# Changing a nanobody against an FeS cluster biogenesis protein

The target is an FeS cluster biogenesis domain-containing protein from Lactobacillaceae. Its site combines loops bearing hydrophobic and acidic side chains with nearby helix and strand residues.

Target sequence: MELEIDAAVQAKLLSKLGPDKRVLLSYNDGVGPYSHHGLIALQVDFQIVIIAADMPMTDYEASLTTNLGTWYVKGYSTSLLDERMRLTLNTTYGTIQLSGNEMIDDNVEIVDASHNV

Starting nanobody: QVQLVESGGGVVQPGRSLRLSCAASGFTSSIRVMGWYRQAPGKQRELVARIVIIHGVTNYADSVKGRFTISRDNSKNTMYLQMNSLKPEDTAVYYCAAKSLGSRGQWILHWGQGTQVTVSS

In silico complex, binder last:
Amino acid sequence: MELEIDAAVQAKLLSKLGPDKRVLLSYNDGVGPYSHHGLIALQVDFQIVIIAADMPMTDYEASLTTNLGTWYVKGYSTSLLDERMRLTLNTTYGTIQLSGNEMIDDNVEIVDASHNV
Amino acid sequence: QVQLVESGGGVVQPGRSLRLSCAASGFTSSIRVMGWYRQAPGKQRELVARIVIIHGVTNYADSVKGRFTISRDNSKNTMYLQMNSLKPEDTAVYYCAAKSLGSRGQWILHWGQGTQVTVSS
Repeated sequence: MELEIDAAVQAKLLSKLGPDKRVLLSYNDGVGPYSHHGLIALQVDFQIVIIAADMPMTDYEASLTTNLGTWYVKGYSTSLLDERMRLTLNTTYGTIQLSGNEMIDDNVEIVDASHNV
Repeated sequence: QVQLVESGGGVVQPGRSLRLSCAASGFTSSIRVMGWYRQAPGKQRELVARIVIIHGVTNYADSVKGRFTISRDNSKNTMYLQMNSLKPEDTAVYYCAAKSLGSRGQWILHWGQGTQVTVSS
């Protein structure tokens, strides 16, 4: 399972990355340590979540090979993903898009959780 | 296209129960999350319960926790709201809602037409 990250998306991530960080492609569905809990709007989506290397990886047992290193995903969320994927920037709206065989999510947010408890 | 049809509304006395149903049809495989909203006269529409399709995890508004239960029958593309210990404050039009992923990866919110629930003595 592979993810290619376009240069424009890399530019948004580089200041947040480092050897002491891990990156999750997280299905934000109310499950696990990095999803919203409780009642919120009728919303699920993918997010790019940056955590410190010592923070919990509960539920993120699967991995992606990327051109920015290994990223992690919730195992069950792989049914929503493709073997070959890409992150691109929509320059009109400034939104990050995740695609595989077709578009998977047209507005992927970056969440820096590396400084949260 | 996704269509949602609610049923099961009615008039009941306080303390009684109702079960609402929401039948989904059309491109239902694109639905990722479903829920129930309600709108009382003169108030904003509020989300009271949701269920996430991939794993069935549920969330509730504080005003209905312990009294309402959302569930889904995958084989019938039908969502339910079991409403127990009903109060006059639960009087509202109840709307089934679903959020689906469009062919361009955009999120689309779908609404049913609503079903009236009236709780009065």

All structures and binding effects here are computed, not measured. Numbering is sequential along each chain, not an antibody scheme. Each trial modifies the parent, the best design so far, and CDR1 to CDR3 are the binder's variable loops.

## Trial 1: asparagine 59 to phenylalanine, alanine 98 to phenylalanine

What do new aromatic rings in CDR2 and CDR3 do?

The calculation strongly disfavors them. The original residues only graze target Leu39 and Leu42, respectively. The rings may not fit, but the variant has no reliable pose to inspect.

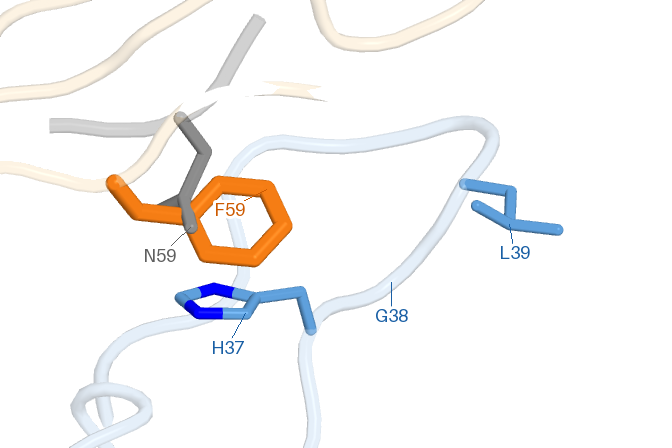
Asparagine 59 to phenylalanine near target His37, Gly38 and Leu39, with the old side chain gray, the new orange and target residues blue. These views use one predicted model apiece and draw its polar contacts as dashes; a bond that most other predictions lack is treated as absent in the text.

## Trial 2: methionine 34 to glutamine, glycine 105 to tyrosine

How does a more polar CDR1 fare with a bulkier CDR3?

The pair is predicted to weaken binding. Position 34 skims target Leu42 either way. Binder Gly105 shares a backbone hydrogen bond with target Asp106, whereas Tyr105 merely brushes target Met103, probably a poor exchange.

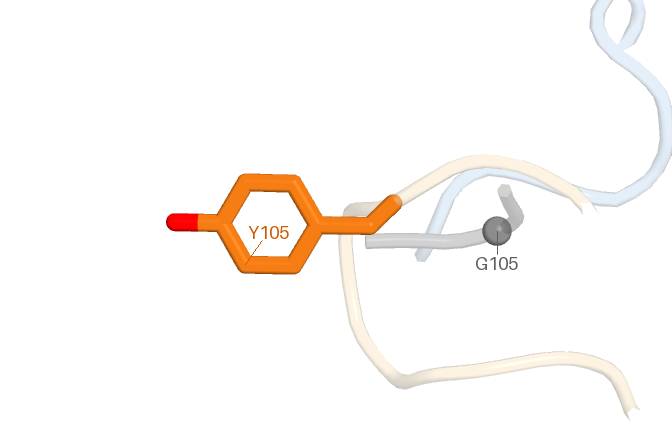
Glycine 105 to tyrosine, with the old binder overlaid on the new pose and no target residue near enough to draw.

## Trial 3: histidine 55 to lysine, arginine 104 to tyrosine

What if a positive charge moves from CDR3 to CDR2?

Predicted binding is much weaker, and no dependable pose emerges. The parent's His55 hydrogen-bonds to target Asp29 and rests against target Val31 and Tyr76, while its Arg104 is peripheral. Lysine may fit that niche poorly, though either change could be responsible.

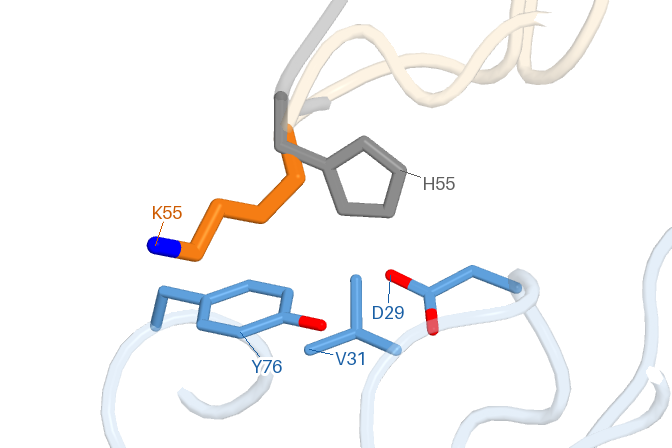
Histidine 55 to lysine, beside target Asp29, Val31 and Tyr76.

## Trial 4: histidine 55 to proline, glycine 105 to tyrosine

How do CDR2 and CDR3 respond to less flexible residues?

The calculation disfavors the result. Pro55 still meets target Asp29 and Tyr76 but cannot donate a hydrogen bond, and binder Ile54 loses target Tyr76 and Leu80. Tyr105 gains packing on target Glu102 and Met103, but the backbone bond to target Asp106 goes.

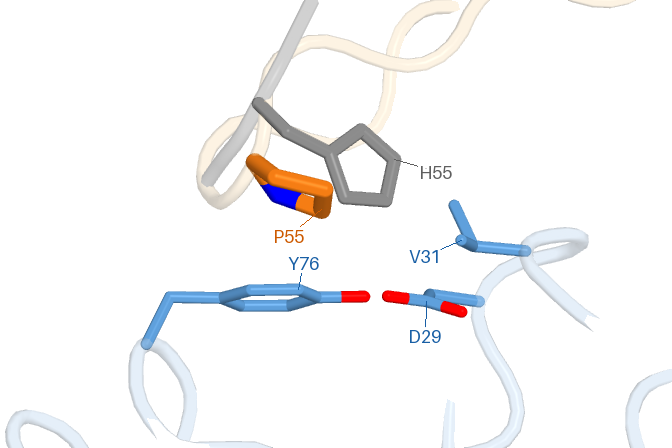
Histidine 55 to proline, with target Asp29, Val31 and Tyr76.

## Trial 5: arginine 32 to glutamine, arginine 50 to leucine

What follows when CDR1 and CDR2 each lose an arginine?

Binding is predicted to weaken. Gln32 loosens the contact with target Leu80. Leu50 reaches target Leu42 but cannot reproduce arginine's hydrogen bond to the target's Gln43 backbone. New hydrogen bonds elsewhere apparently do not compensate.

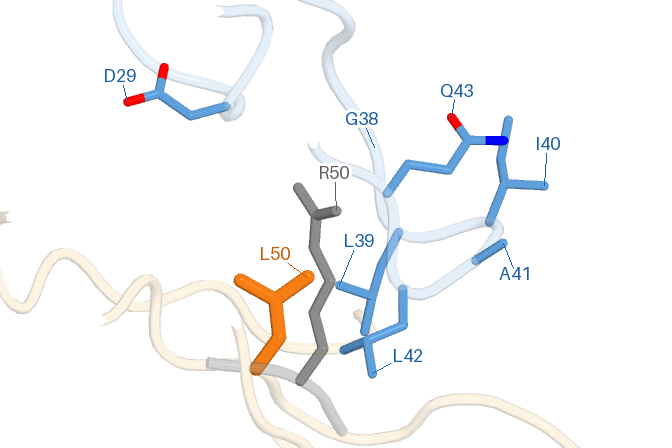
Arginine 50 to leucine, near target Leu39, Leu42 and Gln43.

## Trial 6: valine 52 to glutamine, leucine 109 to valine

What if one hydrophobic residue turns polar and another shrinks?

This variant is heavily disfavored by the calculation and lacks a trustworthy pose. In the parent, CDR2's Val52 sits against target Val44, while CDR3's Leu109 hardly reaches target Leu42. A longer, polar glutamine may disrupt the valine pairing.

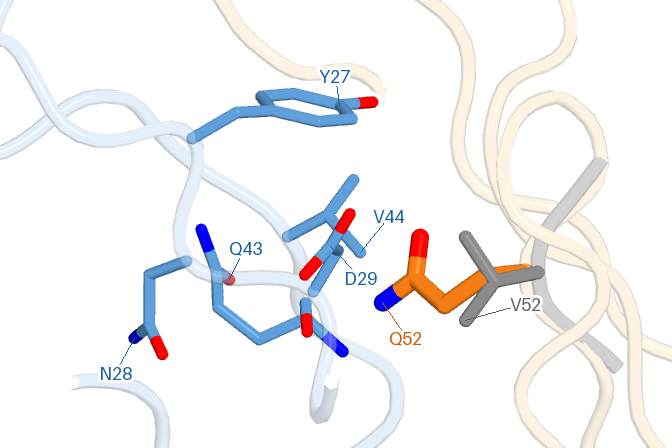
Valine 52 to glutamine, overlaid on the parent's pose near target Tyr27, Asp29 and Val44.

## Trial 7: histidine 55 to serine, tryptophan 107 to asparagine

How do small polar residues compare with rings in CDR2 and CDR3?

They are predicted to strengthen binding, and both enter the parent. Ser55 keeps the hydrogen bond to target Asp29 and contact with target Tyr76, so neither requires a ring. Asn107 gives up packing on target Val44. Binder Arg50 shifts its backbone bond from target Gln43 to Ala41 and gains target Leu42, suggesting that the interface resettles.

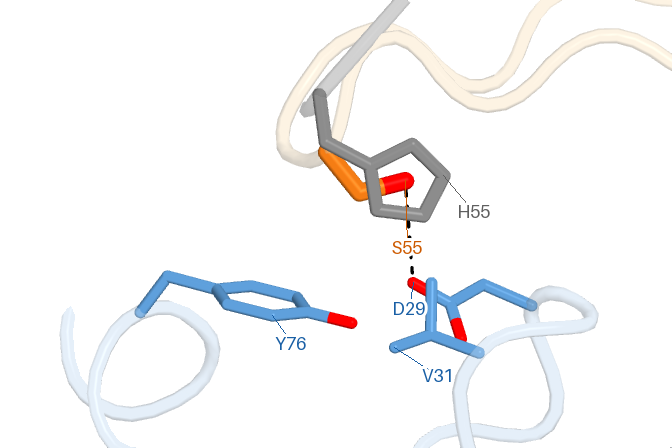
Histidine 55 to serine, among target Asp29, Val31 and Tyr76.

## Trial 8: leucine 101 to arginine, glutamine 106 to arginine

What do two more positive charges in CDR3 bring?

The calculation favors them, and both are carried forward. Contacts do not explain why: position 101 loses its packing on target Ile104, and both arginines touch the target only lightly. Attraction to the acidic stretch of target Glu102, Asp105 and Asp106 is plausible.

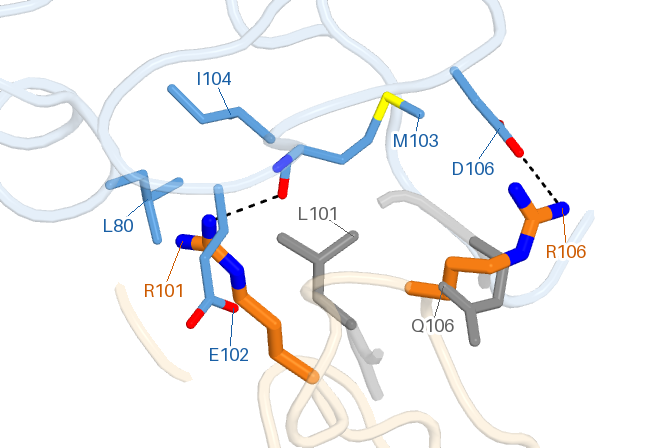
Leucine 101 and glutamine 106 to arginine, near target Glu102, Ile104 and Asp106.

## Trial 9: arginine 50 to histidine, asparagine 59 to histidine

How does CDR2 fare with two histidines?

Modelled binding weakens sharply. His59 adds a hydrogen bond to target His37. His50 keeps target Leu39 and Leu42 but loses target Val44 and the bond to the target's Ala41 backbone, perhaps because histidine lacks arginine's reach.

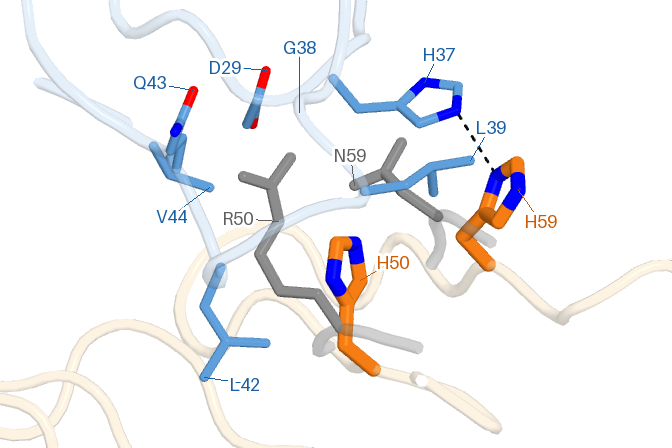
Arginine 50 and asparagine 59 to histidine, near target His37, Leu39 and Leu42.

## Trial 10: arginine 50 to leucine, isoleucine 54 to methionine

What about leucine and methionine in the same loop?

They are strongly disfavored by the calculation, which finds no convincing pose. The changes remove binder Arg50's hydrogen-bonding group and reshape position 54, which lay against target Tyr27, Tyr76 and Leu80. Disturbing both may be too much.

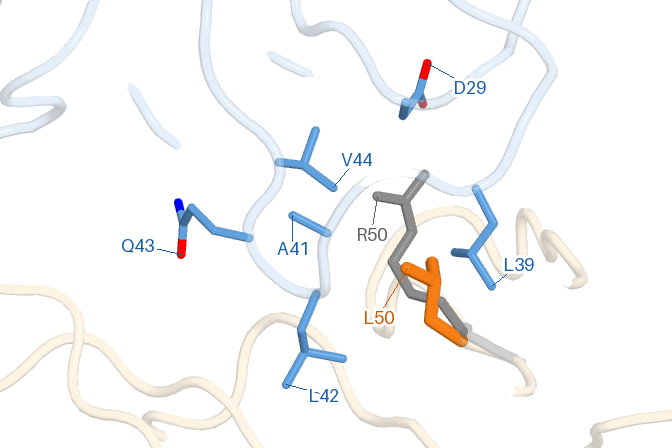
Arginine 50 to leucine, overlaid on the parent's pose near target Leu39, Ala41 and Leu42.

## Trial 11: alanine 97 to leucine, glycine 105 to histidine

What happens when two small CDR3 residues grow?

Binding is predicted to weaken greatly. Leu97 gains packing on target Leu42, while His105 finds no lasting partner and binder Asn107 loses a hydrogen bond to target Gln43. The extra bulk may distort the loop.

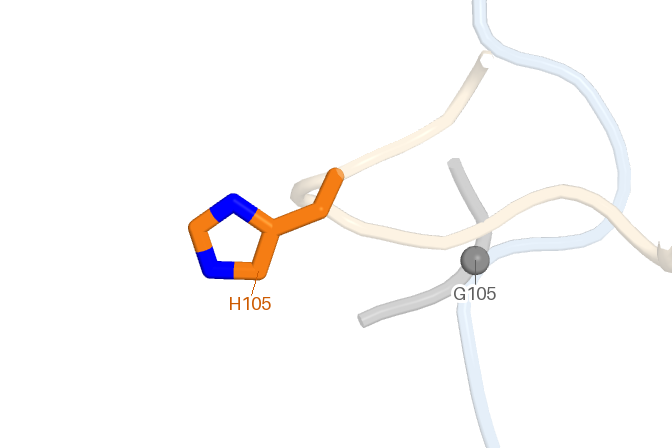
Glycine 105 to histidine, with the old binder overlaid on the new pose and no target residue within drawing range.

## Trial 12: arginine 32 to leucine, valine 57 to alanine

How does a more hydrophobic CDR1 combine with a trimmed CDR2?

The combination is favored by the calculation and becomes the parent. Position 32 moves from target Leu80 to Val44, a natural partner for leucine, while Ala57 largely releases target Val31. Binder Val52 regains target Val44, and binder Arg50 now bonds to the target backbone at Asp29 and Gln43 instead of Ala41. The gain may come from this wider rearrangement.

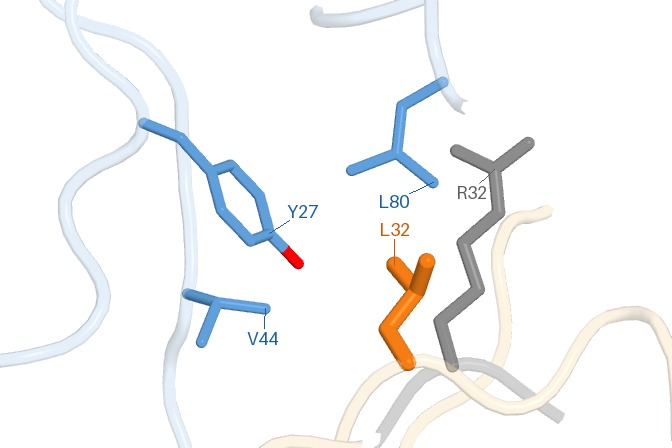
Arginine 32 to leucine, with target Tyr27, Val44 and Leu80.

## Trial 13: methionine 34 to glutamine, glycine 35 to alanine

What do these neighboring CDR1 changes do?

They weaken predicted binding considerably. Ala35 meets target Leu42, but binder Leu47 loses that contact, Gln34 holds none, and binder Arg50 drops its bond to target Gln43. Position 34 usually faces a nanobody's core, so glutamine might unsettle the fold, here and in trial 2.

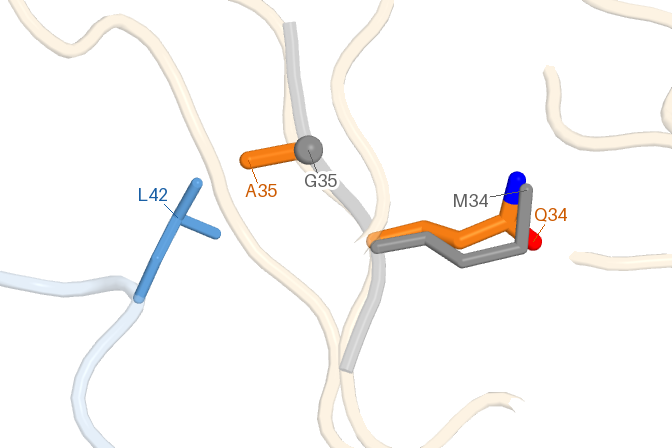
Glycine 35 to alanine and methionine 34 to glutamine, beside target Leu42.

## Trial 14: arginine 101 to leucine, arginine 106 to glutamate

What if CDR3 loses one charge and reverses another?

The calculation disfavors this. In the current parent, Arg101 hydrogen-bonds to the target's Leu80 backbone and Arg106 forms a salt bridge with target Asp106. Both interactions vanish, and binder Glu106 probably repels that aspartate.

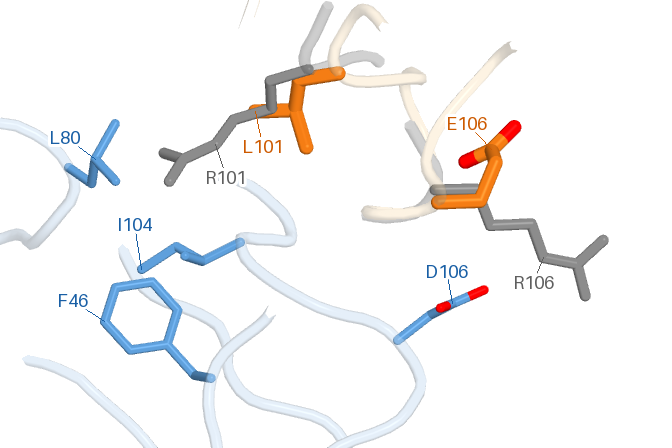
Arginine 101 to leucine and arginine 106 to glutamate, near target Leu80, Ile104 and Asp106.

## Trial 15: glycine 35 to aspartate, arginine 50 to glutamine

How do an acid in CDR1 and an amide in CDR2 fare?

Weaker binding is predicted. Gln50 bonds to the target backbone at Ile40, replacing arginine's bonds at Asp29 and Gln43. Asp35 has no stable contact, and binder Val33 and Tyr37 lose target Leu42, suggesting that an acid suits this hydrophobic patch poorly.

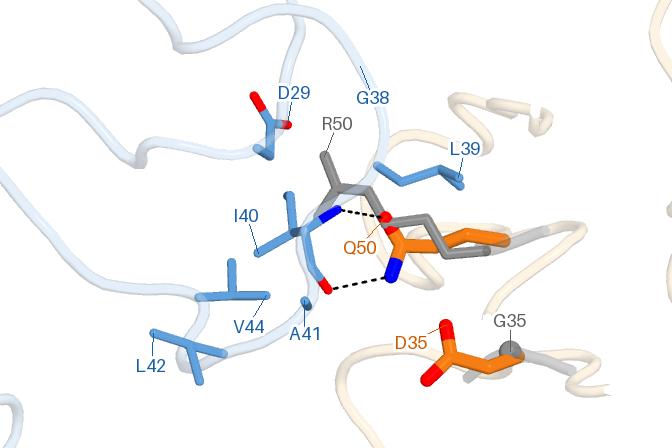
Arginine 50 to glutamine and glycine 35 to aspartate, near target Asp29, Ile40 and Leu42.

## Trial 16: arginine 50 to methionine, lysine 99 to isoleucine

What if basic residues in CDR2 and CDR3 turn hydrophobic?

The exchange is disfavored by the calculation. Both replacements still lie against target Leu42, but the hydrogen bonds from these positions to target Asp29, Leu42 and Gln43 disappear. Packing alone seems an inadequate substitute.

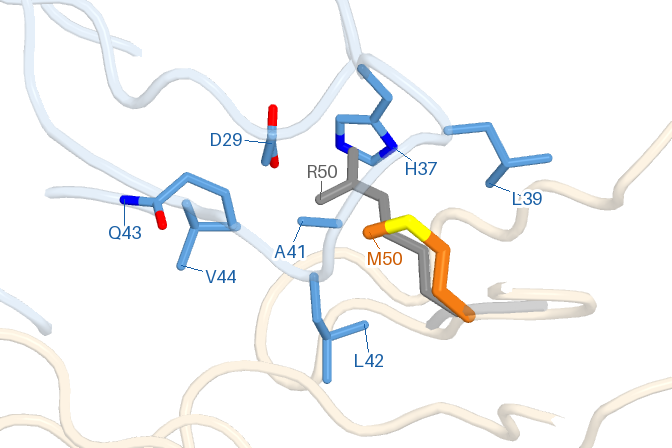
Arginine 50 to methionine, with target His37, Leu39 and Leu42.

## Trial 17: arginine 101 to phenylalanine, serine 103 to lysine

What comes of adding a ring and relocating a CDR3 charge?

Predicted binding becomes far weaker. Phe101 loses arginine's hydrogen bond and packing with target Leu80, while Lys103, like serine, only skims target Glu102 and Met103. Net charge is unchanged, so placement likely matters.

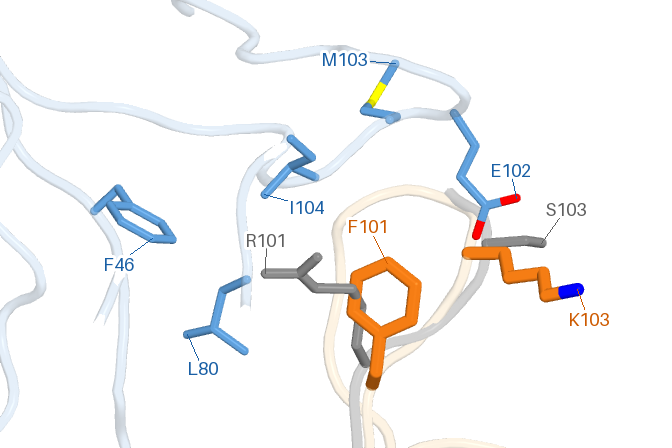
Arginine 101 to phenylalanine and serine 103 to lysine, near target Leu80, Glu102 and Met103.

## Trial 18: arginine 50 to threonine, alanine 98 to phenylalanine

How does a shorter CDR2 residue pair with a larger CDR3 one?

The calculation disfavors the pair by a wide margin. Thr50 bonds to target His37 but loses arginine's bonds to the target backbone. Phe98 gets no more contact with target Leu42 than alanine did and, as in trial 1, may crowd the binder itself.

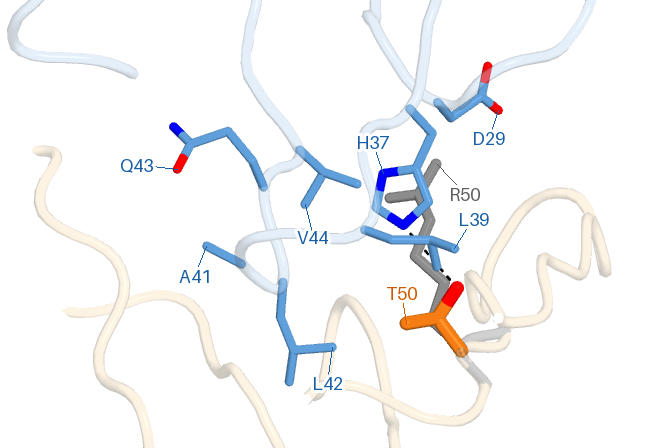
Arginine 50 to threonine, near target Asp29, His37 and Leu42.

## Trial 19: serine 103 to arginine, arginine 104 to serine

What if two CDR3 neighbors trade places?

Predicted binding is about the same, and the parent stays. Both positions remain at the fringe near target Met103, which may explain the tolerance, although binder Arg101 loses its packing on target Leu80.

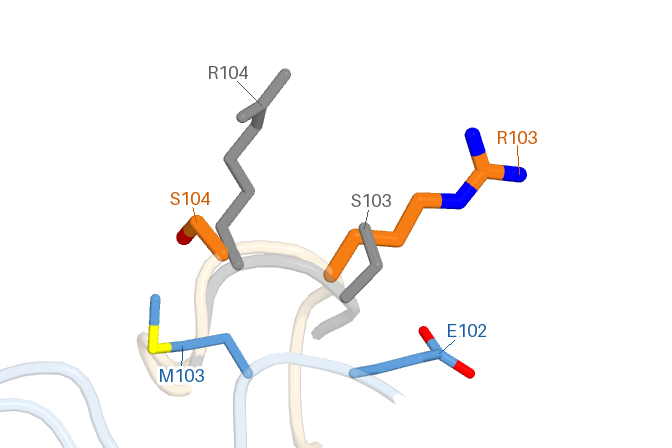
Serine 103 to arginine and arginine 104 to serine, beside target Glu102 and Met103.

## The resulting design

The best design comes from trial 12 and is predicted to bind far more strongly than the start. It carries Leu32, Ser55, Ala57, Arg101, Arg106 and Asn107.

Final sequence: QVQLVESGGGVVQPGRSLRLSCAASGFTSSILVMGWYRQAPGKQRELVARIVIISGATNYADSVKGRFTISRDNSKNTMYLQMNSLKPEDTAVYYCAAKSRGSRGRNILHWGQGTQVTVSS

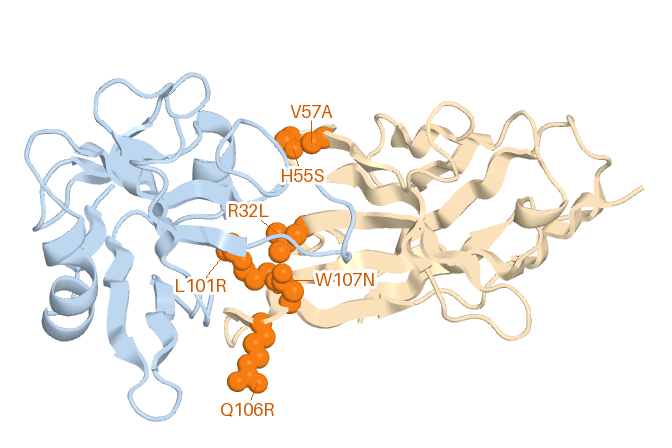
The final complex, with the target pale blue, the binder pale orange and side chains that differ from the start as orange spheres.

## What this target wants from a binder

Because changes came in pairs, preferences at single positions are inferences. The predictions favor hydrophobic cover for target Leu39, Leu42 and Val44, supplied by binder Leu32, Val33 and Val52 with framework Tyr37 and Leu47. Binder Ile54 extends that cover to target Tyr76 and Leu80.

They also favor long, basic donors that reach the target backbone, namely binder Arg50, Lys99 and Arg101. Every variant replacing Arg50 is disfavored. Small polar residues suit binder positions 55 and 107, while binder Gly105 and Arg106 engage target Asp106 through backbone and charge.

The predictions argue against bulk at binder positions 35, 97, 98 and 105, glutamine at 34 or 52, and an acid facing target Asp106.